The target is a YafQ family toxin from a type II toxin-antitoxin system of Cupriavidus. Its site combines helical surfaces with neighboring strands and loops, and the binder is a 119-residue nanobody.

Target sequence: MRMIEPTSQFRRDYKRELKGPYRLALQGQENELSAIIELLACDEALPARCRDHGLGGALRDCRDCHVRPDLLLIYRKPDAGTLQLIRLGSHSELGF

Starting binder: EVQLVESGGGLVQPGGSLRLSCAASGFTFSSYFMSWVRQAPGKGLEWVSYITARLNGKNYADSVKGRFTISRDNSKNTLYLQMNSLRAEDTASYYCARIDPLEPEENVWGQGTLVTVSS

Structure prediction before any mutation:
């Protein structure tokens, strides 16, 4: 299982989203973000609804998955033992 | 009120085994990552192991890998640490922790249980 390493920007994004419209997906018994992070850290397949896919350009080593339809987790696996959490936010917030 | 109460520490000879328990209350245990952290006398805190909430994803410090096993029973709100092949350098107070990997300042700690490995 991989070590979970949030970036400084991810932690700022996370604190912002805890105050936003998707806060229930980030806490309590319906914490969808925590569930997705567990799957990623264990190298398990994400549900089809997450639409997990690779990114291009400057982010070509990163992937995008949907915690909710308009709440994106940007992450990368830079080596065999690491899961880096890069960004969390809506399409608008992240510039997509 | 969130509470974590460790038990099972004691005196053991090198090569011996102990099983630590951590009884959790005051929160939804099955929704949180859990961890063991230790502090040897006169030293700083050393992370030992953690376990994820639902998938039992586990990770260990290199110093204990292959000798220690973390586990949890969500039906009993209890975290465990099985310690085998104990060495003198494993002597420490062992703390149970409720972990938020995204907000470490929200972590909650138990009071600890002392493990002494000595001939």
């Amino acid at each position: 299982m991989r070590m979970i390493e949030p970036t400084s920007q991810f932690r700022r994004d996370y604190k912002r989203e805890l105050k936003g419209p998707y806060r229930l997906a980030l806490q309590g018994q319906e914490n969808e973000l925590s569930a997705i992070i567990e799957l990623l850290a264990c190298d398990e397949a994400l549900p089809a609804r997450c639409r997990d896919h690779g990114l291009g350009g400057a982010l070509r080593d990163c992937r995008d998955c949907h915690v909710r339809p308009d709440l994106l987790l940007i992450y990368r696996k830079p080596d065999a033992g690491t899961l880096q959490l890069i960004r969390l936010g809506s399409h608008s917030e992240l510039g997509f | 009120e969130v509470q974590l109460v460790e038990s099972g520490g004691g005196l053991v000879q090198p090569g011996g085994s102990l099983r630590l328990s951590c009884a959790a209350s005051g929160f939804t245990f099955s929704s949180y990552f859990m961890s063991w952290v230790r502090q040897a006398p006169g030293k700083g805190l050393e992370w030992v192991s953690y376990i994820t909430a639902r998938l039992n994803g586990k990770n260990y410090a290199d110093s204990v890998k292959g000798r220690f096993t973390i586990s949890r029973d969500n039906s009993k709100n209890t975290l465990y640490l099985q310690m085998n092949s104990l060495r003198a350098e494993d002597t420490a107070s062992y703390y149970c922790a409720r972990i938020d990997p995204l907000e470490p300042e929200e972590n909650v700690w138990g009071q600890g249980t002392l493990v002494t490995v000595s001939s």

Numbering runs sequentially along each chain, without an antibody scheme. At the start, the binder's CDR2 loop lies against target Met1 and Glu38, CDR1 reaches target Ile4 and Glu38, and CDR3 meets the helix bearing target Phe10, Arg11 and Tyr14. All structures and outcomes here are computed predictions, not measurements. Each mutant carries swaps in the best binder so far, called the parent.

In CDR2, binder Arg54 hydrogen-bonds to target Glu38 through its backbone. Does Arg54Asn tend to improve or spoil binding?

Result: It tends to spoil predicted binding. Asn54 keeps the backbone bond, and binder Glu103 gains a salt bridge to target Lys15, so the contacts do not explain the decline. Losing a positive charge near the acidic Glu38 may matter.

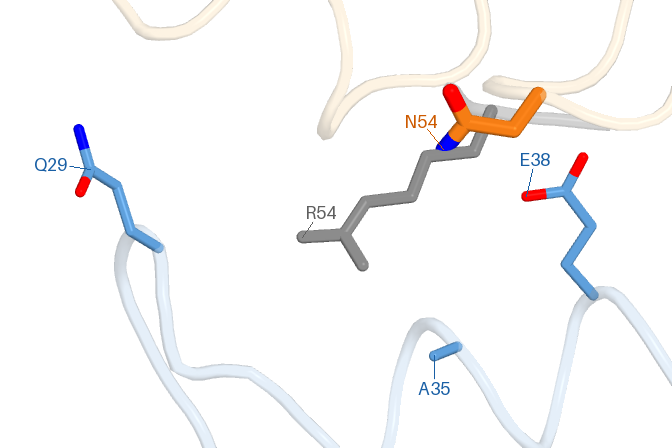
Arg54Asn near target Gln29, Ala35 and Glu38, with the old side chain gray, the new one orange and target residues blue. Throughout, dashed lines are the polar contacts of just the one model drawn; the discussion ignores those that don't recur across predictions.

In CDR3, binder Leu102 rests against target Pro6, Phe10, Tyr14 and Ile37. Does Leu102Val weaken or strengthen the grip?

Result: It greatly strengthens the modelled grip, and this mutant becomes the parent. Val102 keeps target Phe10 and Tyr14 and adds a backbone hydrogen bond to target Arg11. Binder Trp47 and Asn59 gain contacts with target Met3 and Arg2, respectively, while binder Phe33 leaves target Ile4. The shorter side chain may let the loop seat more comfortably against the helix.

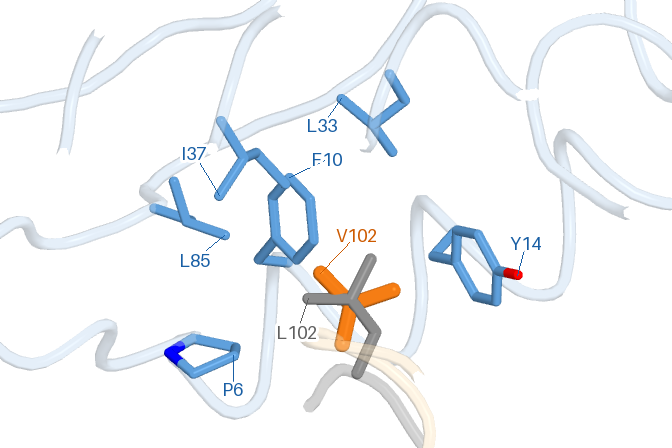
Leu102Val among target Pro6, Phe10, Tyr14 and Ile37.

Binder Phe33 in CDR1 touches target Glu38, while Gly57 in CDR2 grazes target Met1 and Cys42. Does Phe33Tyr+Gly57Arg reduce binding?

Result: Yes, predicted binding falls sharply. Tyr33 meets target Met1 and Ile4, and Arg57 contacts target Cys42 and forms a salt bridge with target Glu44. However, the pose shifts, and contacts with target Gln29, Met3 and Leu39 are lost. Added bulk may displace the binder, though neither swap can be blamed alone.

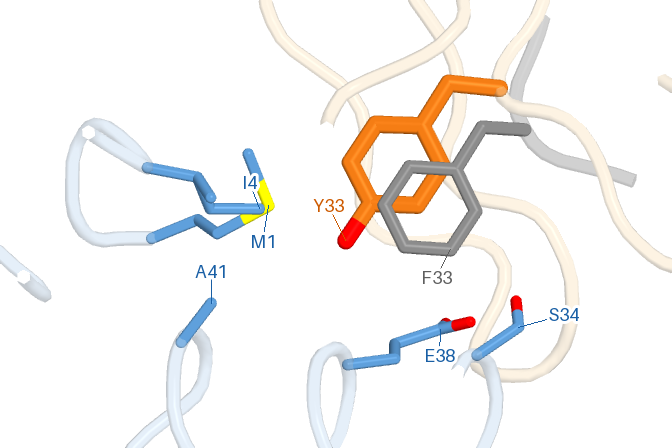
Phe33Tyr with target Met1, Ile4 and Glu38.

Binder Arg54 still holds target Glu38 through its backbone. Does Arg54Ser make this a weaker binder?

Result: Yes, it is predicted to be weaker. Ser54 keeps that bond and adds another to Glu38, while binder Asn59 loses its bond to the backbone of target Arg2. The extra hydrogen bond apparently cannot replace a long, positive side chain.

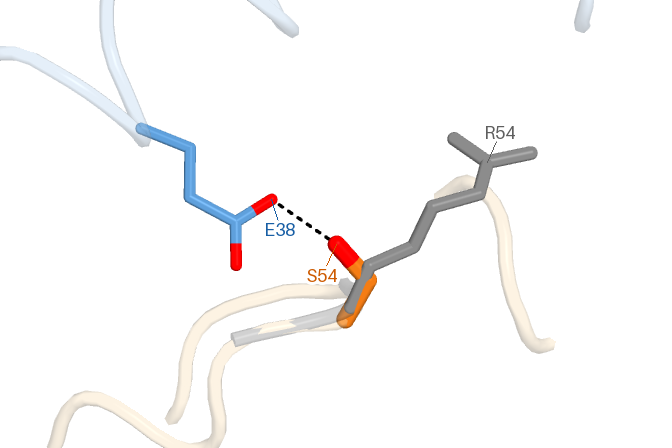
Arg54Ser beside target Glu38.

Binder Ala53, like its neighbor Arg54, offers a backbone hydrogen bond to target Glu38. Would you expect Ala53Val+Arg54Tyr to help the binder engage?

Result: No, it is expected to hinder engagement severely. The backbone bonds survive, and Tyr54 lies against target Ala35 and Glu38. Yet binder Thr28 and Asn59 lose hydrogen bonds to target Gln29 and Arg2, and binder Phe33 parts from Glu38. Extra bulk, lost charge or both could be responsible.

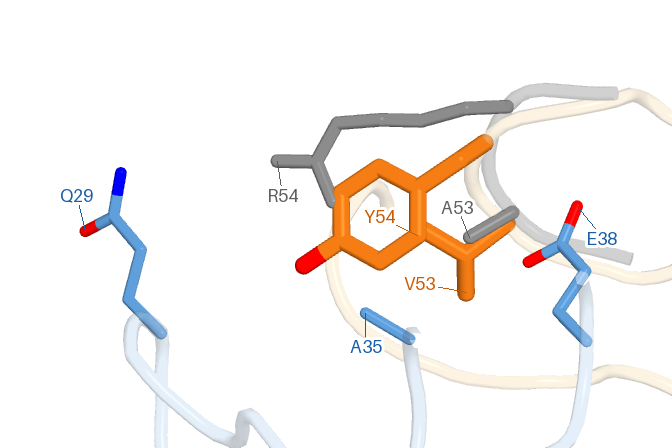
Ala53Val+Arg54Tyr near target Gln29, Ala35 and Glu38.

Binder Thr28 in CDR1 hydrogen-bonds to target Gln29. Asn59 in CDR2 bonds to the backbone of target Met1 and Arg2 and touches target Met3. Does Thr28Asn+Asn59Asp tend to improve or spoil binding?

Result: It spoils computed binding badly. Asn28 touches Gln29 without the hydrogen bond, Asp59 has no lasting contact, and binder Trp47 leaves target Met3. Unlike asparagine, a charged aspartate side chain cannot donate a hydrogen bond, which may contribute, but the swaps are not tested separately.

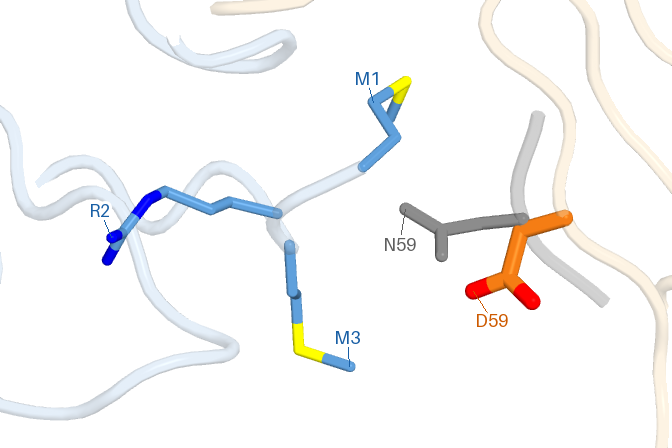
Asn59Asp beside target Met1, Arg2 and Met3.

Binder Glu103 in CDR3 leans on target Tyr14, and binder Arg54 has its backbone bond to target Glu38. Does Arg54Lys+Glu103Leu weaken or strengthen the grip?

Result: It strengthens the predicted grip, and both swaps pass into the parent. Lys54 preserves the charge and backbone bond. Leu103 spreads across target Arg11, Tyr14 and Lys15, binder Glu105 gains a salt bridge to that lysine, and binder Phe33 regains target Ile4. Leucine plausibly suits the aromatic ring and the hydrocarbon stems of the basic residues, although the credit belongs to the pair.

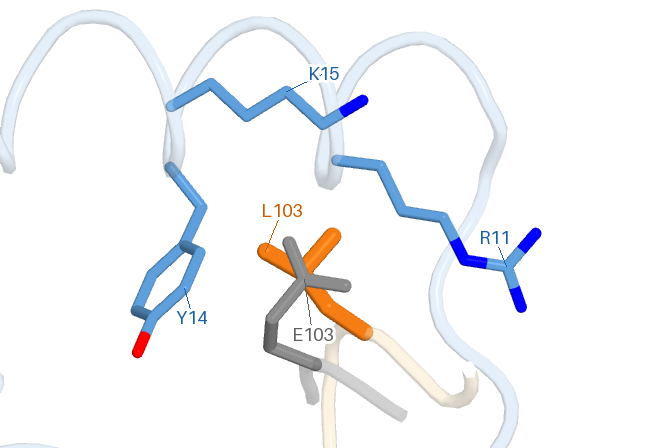
Glu103Leu with target Arg11, Tyr14 and Lys15.

Binder Gly57 only brushes target Met1 and Cys42. Does Gly57Leu reduce binding?

Result: Yes, it greatly reduces modelled binding. Leu57 reaches Cys42, but binder Tyr50 and Asn59 lose their hydrogen bonds to the target's N-terminal backbone, and binder Phe33 loses target Ile4. A bulky side chain here probably wedges the surfaces apart, or the loop may need glycine's backbone freedom.

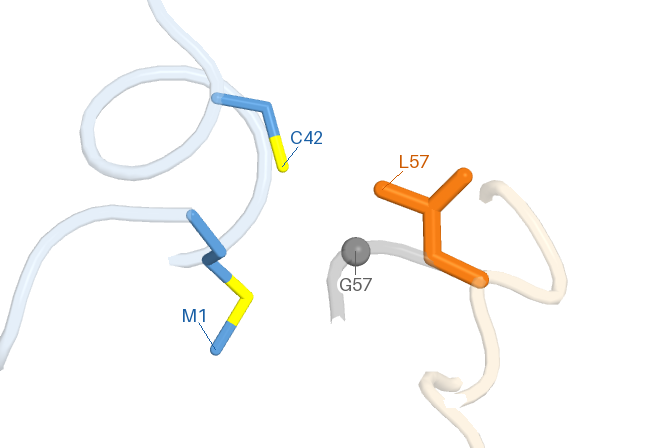
Gly57Leu near target Met1 and Cys42.

Binder Phe33 contacts target Ile4 and Glu38, while binder Val102 sits against target Phe10, Arg11 and Tyr14. Does Phe33Pro+Val102Leu make this a weaker binder?

Result: Yes, weaker in the prediction. Leu102 reaches target Pro6 and Ile37 again and retains the backbone bond to Arg11. Pro33 scarcely meets Glu38, and binder Thr52 and Leu55 lose their hydrogen bonds to it. Removing the ring may unsettle CDR2, and leucine has already fared worse than valine at 102, so both swaps may contribute.

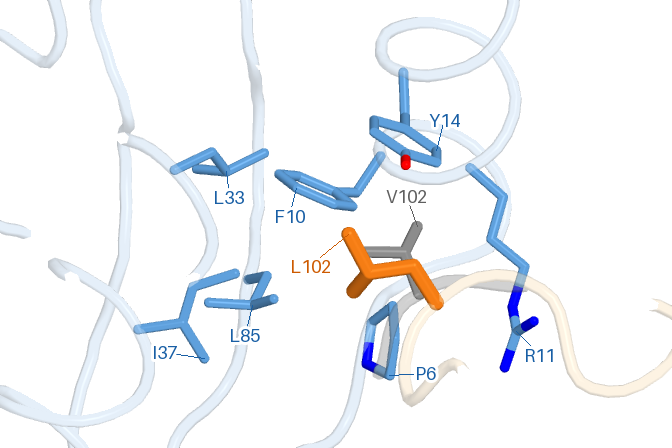
Val102Leu among target Pro6, Phe10, Arg11, Tyr14 and Ile37.

In this parent, binder Asn59 hydrogen-bonds to the backbone of target Met1. Would you expect Asn59Ser to help engagement?

Result: No, predicted engagement seems unaffected, and the parent stays. Ser59 makes no persistent contact, suggesting that this bond to the end of the target chain is dispensable here.

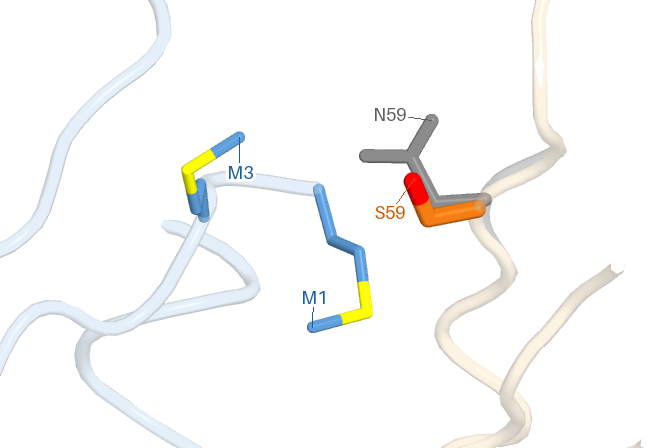
Asn59Ser near target Met1 and Met3.

Binder Thr52 in CDR2 touches target Met1 and Glu38, hydrogen-bonding to the latter, while Asp100 in CDR3 skims target Tyr14. Does Thr52Val+Asp100Glu tend to improve or spoil binding?

Result: It seems to do neither in the model, and neither swap is kept. Val52 gives up the hydrogen bond but adds contact with target Cys42. Glu100 finds no stable partner, and binder Glu105 loses its salt bridge to target Lys15. New nonpolar contact may offset the polar losses.

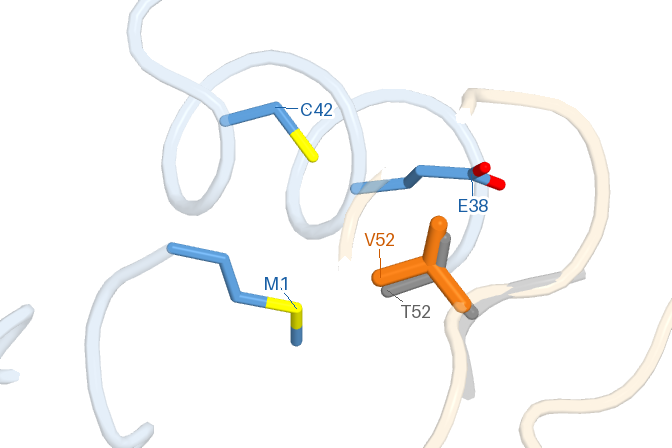
Thr52Val with target Met1, Glu38 and Cys42.

Binder Ala53 donates a backbone hydrogen bond to target Glu38. Does Ala53Pro weaken or strengthen the grip?

Result: It strengthens the computed grip, making this mutant the parent. Proline lacks the amide hydrogen for that bond and instead rests against Glu38, while binder Pro101 gains contact with target Ile4. The ring may hold CDR2 in a favorable shape that is worth more than the lost bond.

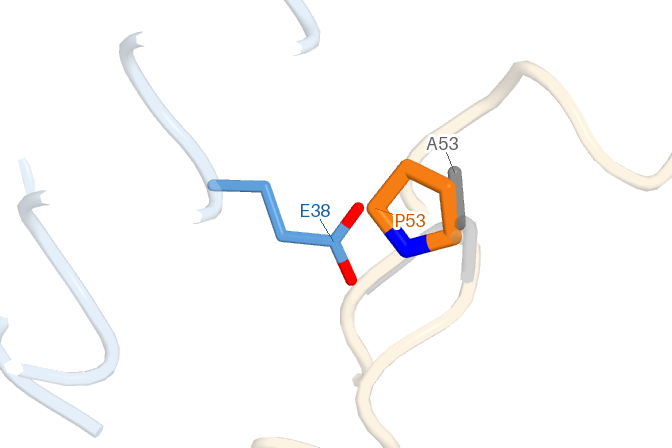
Ala53Pro beside target Glu38.

Binder Val102 and Leu103 together cover target Phe10, Arg11, Tyr14 and Lys15. Does Val102Phe+Leu103Phe reduce binding?

Result: Yes, it reduces predicted binding. Phe102 extends to target Leu33, Ile37 and Leu85, and Phe103 keeps leucine's partners. Meanwhile, binder Phe33 leaves target Glu38, and the salt bridge from binder Glu105 to target Lys15 breaks. One or both rings may be too large for the rest of the interface to settle.

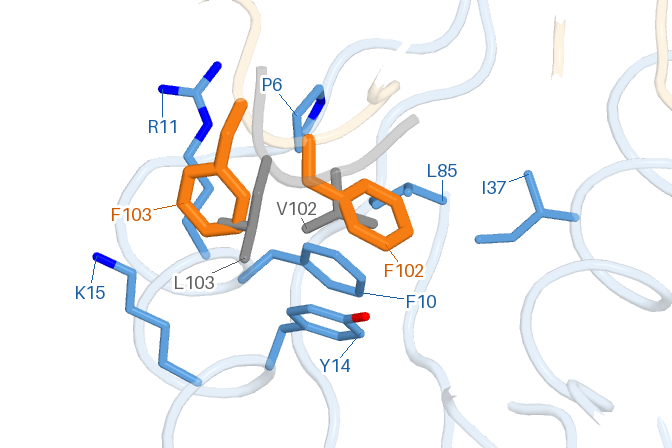
Val102Phe+Leu103Phe among target Phe10, Arg11, Tyr14, Lys15, Ile37 and Leu85.

Binder Tyr32 in CDR1 makes only glancing contact with target Gly28. Does Tyr32Phe make this a weaker binder?

Result: No, modelled binding is essentially unchanged, and the parent is retained. Phe32 has no consistent contact, so the hydroxyl probably contributes little.

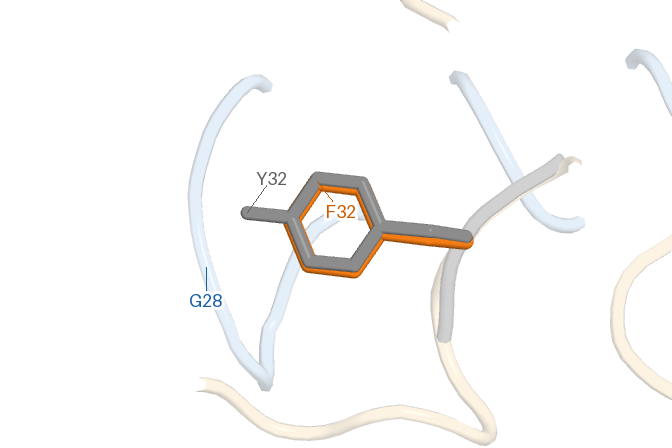
Tyr32Phe near target Gly28.

Binder Leu55 in CDR2 nestles against target Glu38, Leu39 and Cys42, with a backbone bond to Glu38. Would you expect Leu55Trp to help engagement?

Result: No, it is predicted to hinder engagement. Trp55 keeps the bond but trades Cys42 for target Glu44. The broad ring likely fits this small nonpolar patch less well than leucine.

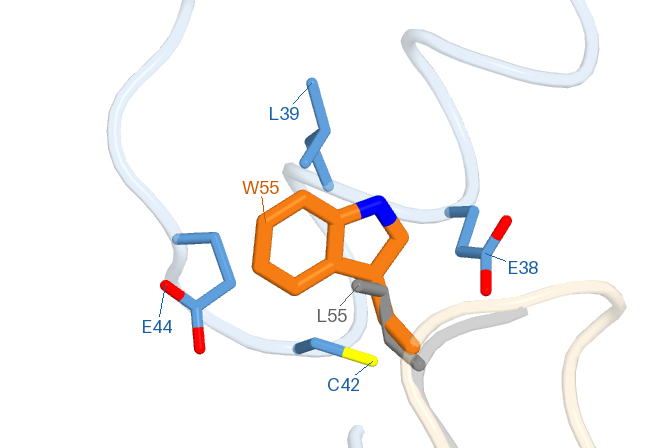
Leu55Trp with target Glu38, Leu39, Cys42 and Glu44.

Binder Pro53 lies against target Glu38. Does Pro53Gly tend to improve or spoil binding?

Result: It tends to spoil predicted binding. Gly53 restores the backbone hydrogen bond to Glu38 but gives up the ring's contact. This supports the idea that rigidity or a snug fit matters more here than the bond.

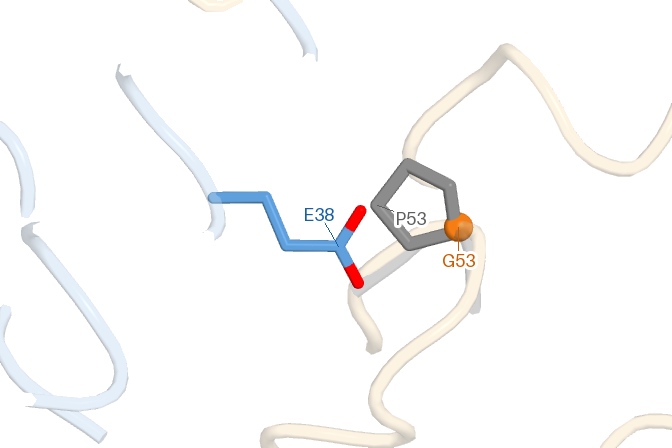
Pro53Gly beside target Glu38.

Binder Gly57 remains just within reach of target Met1 and Cys42. Does Gly57Ile weaken or strengthen the grip?

Result: It weakens the modelled grip greatly. Ile57 touches Cys42, and CDR1 gains bonds to the backbone of target Gln27 and Gln29. But binder Phe33 and Pro101 both leave target Ile4, and binder Asn59 loses its bond to target Met1. As with leucine, there seems to be too little room.

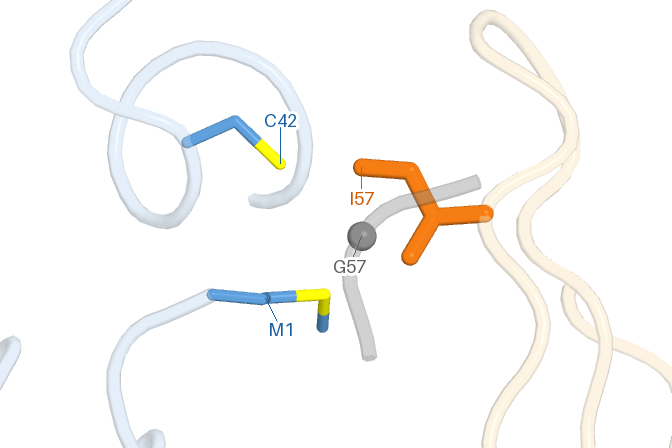
Gly57Ile near target Met1 and Cys42.

Binder Phe33 and CDR3's Pro101 both contact target Ile4, and Phe33 also meets target Glu38. Does Phe33His+Pro101Lys reduce binding?

Result: Yes, computed binding drops steeply. His33 hydrogen-bonds to Glu38, while Lys101 forms a salt bridge with it and touches target Ser34, but the binder adopts a different pose. Together, these polar side chains apparently cannot replace the nonpolar cover over Ile4.

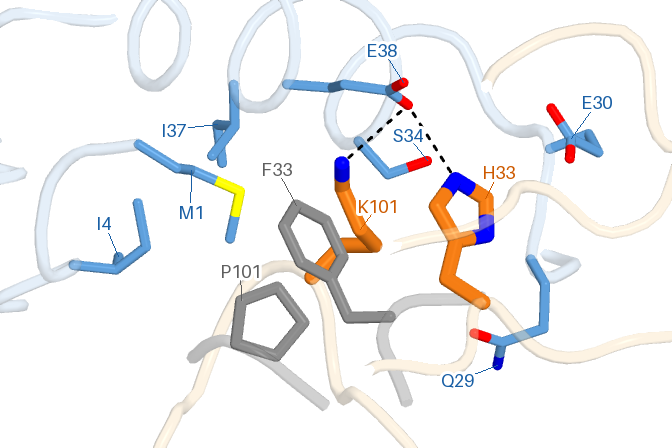
Phe33His+Pro101Lys with target Ile4, Ser34, Ile37 and Glu38.

Binder Lys54 bonds to target Glu38 through its backbone. Does Lys54Leu make this a weaker binder?

Result: Yes, it is expected to be weaker. Leu54 keeps the bond and also leans on Glu38, while binder Pro101 loses target Ile4. Every neutral replacement at 54 appears in a poorer mutant, suggesting that positive charge helps even without a salt bridge.

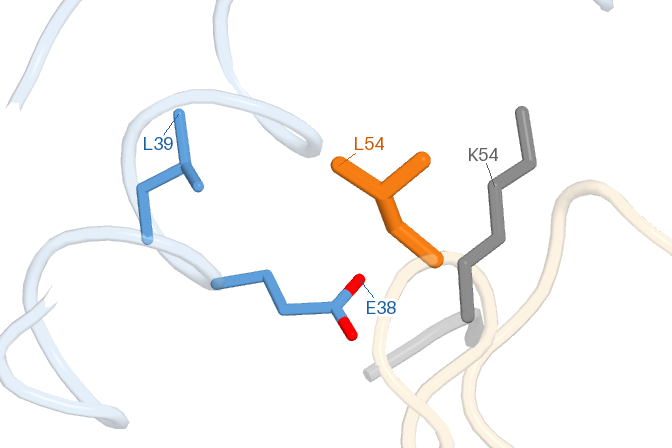
Lys54Leu beside target Glu38 and Leu39.

The best design overall carries Ala53Pro+Arg54Lys+Leu102Val+Glu103Leu. It is predicted to bind far better than the starting nanobody, and its interface is modelled with confidence.

Final binder: EVQLVESGGGLVQPGGSLRLSCAASGFTFSSYFMSWVRQAPGKGLEWVSYITPKLNGKNYADSVKGRFTISRDNSKNTLYLQMNSLRAEDTASYYCARIDPVLPEENVWGQGTLVTVSS

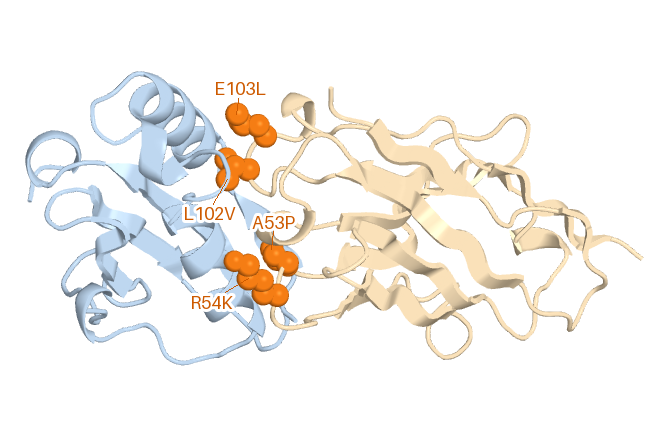
The whole final complex, with the target pale blue, the binder pale orange and side chains that differ from the start as orange spheres.

The predictions favor a binder that holds two regions of this target. Against the helix bearing target Phe10, Arg11, Tyr14 and Lys15, they favor modest aliphatic side chains in CDR3: valine at 102, the clearest single gain, and leucine at 103, whose benefit appears only alongside Arg54Lys. Binder Glu105 adds a salt bridge there. Around target Glu38, they favor a CDR2 with rigid proline at 53, a positive residue at 54 and leucine at 55, with the backbone at 54 and 55 supplying hydrogen bonds. Binder Phe33 and Pro101 complete the interface by covering target Ile4, and position 57 is best left as glycine.

The predictions tolerate conservative swaps at binder positions 32 and 59 (phenylalanine and serine, respectively) and at 52 and 100 together. They argue against bulk at 57, neutral residues at 54, glycine at 53, tryptophan at 55 and larger side chains at 102. Replacing Phe33 or placing aspartate at 59 also looks risky, though that evidence comes only from paired swaps. Above all, they favor a close fit across the whole site over an extra contact that disturbs it.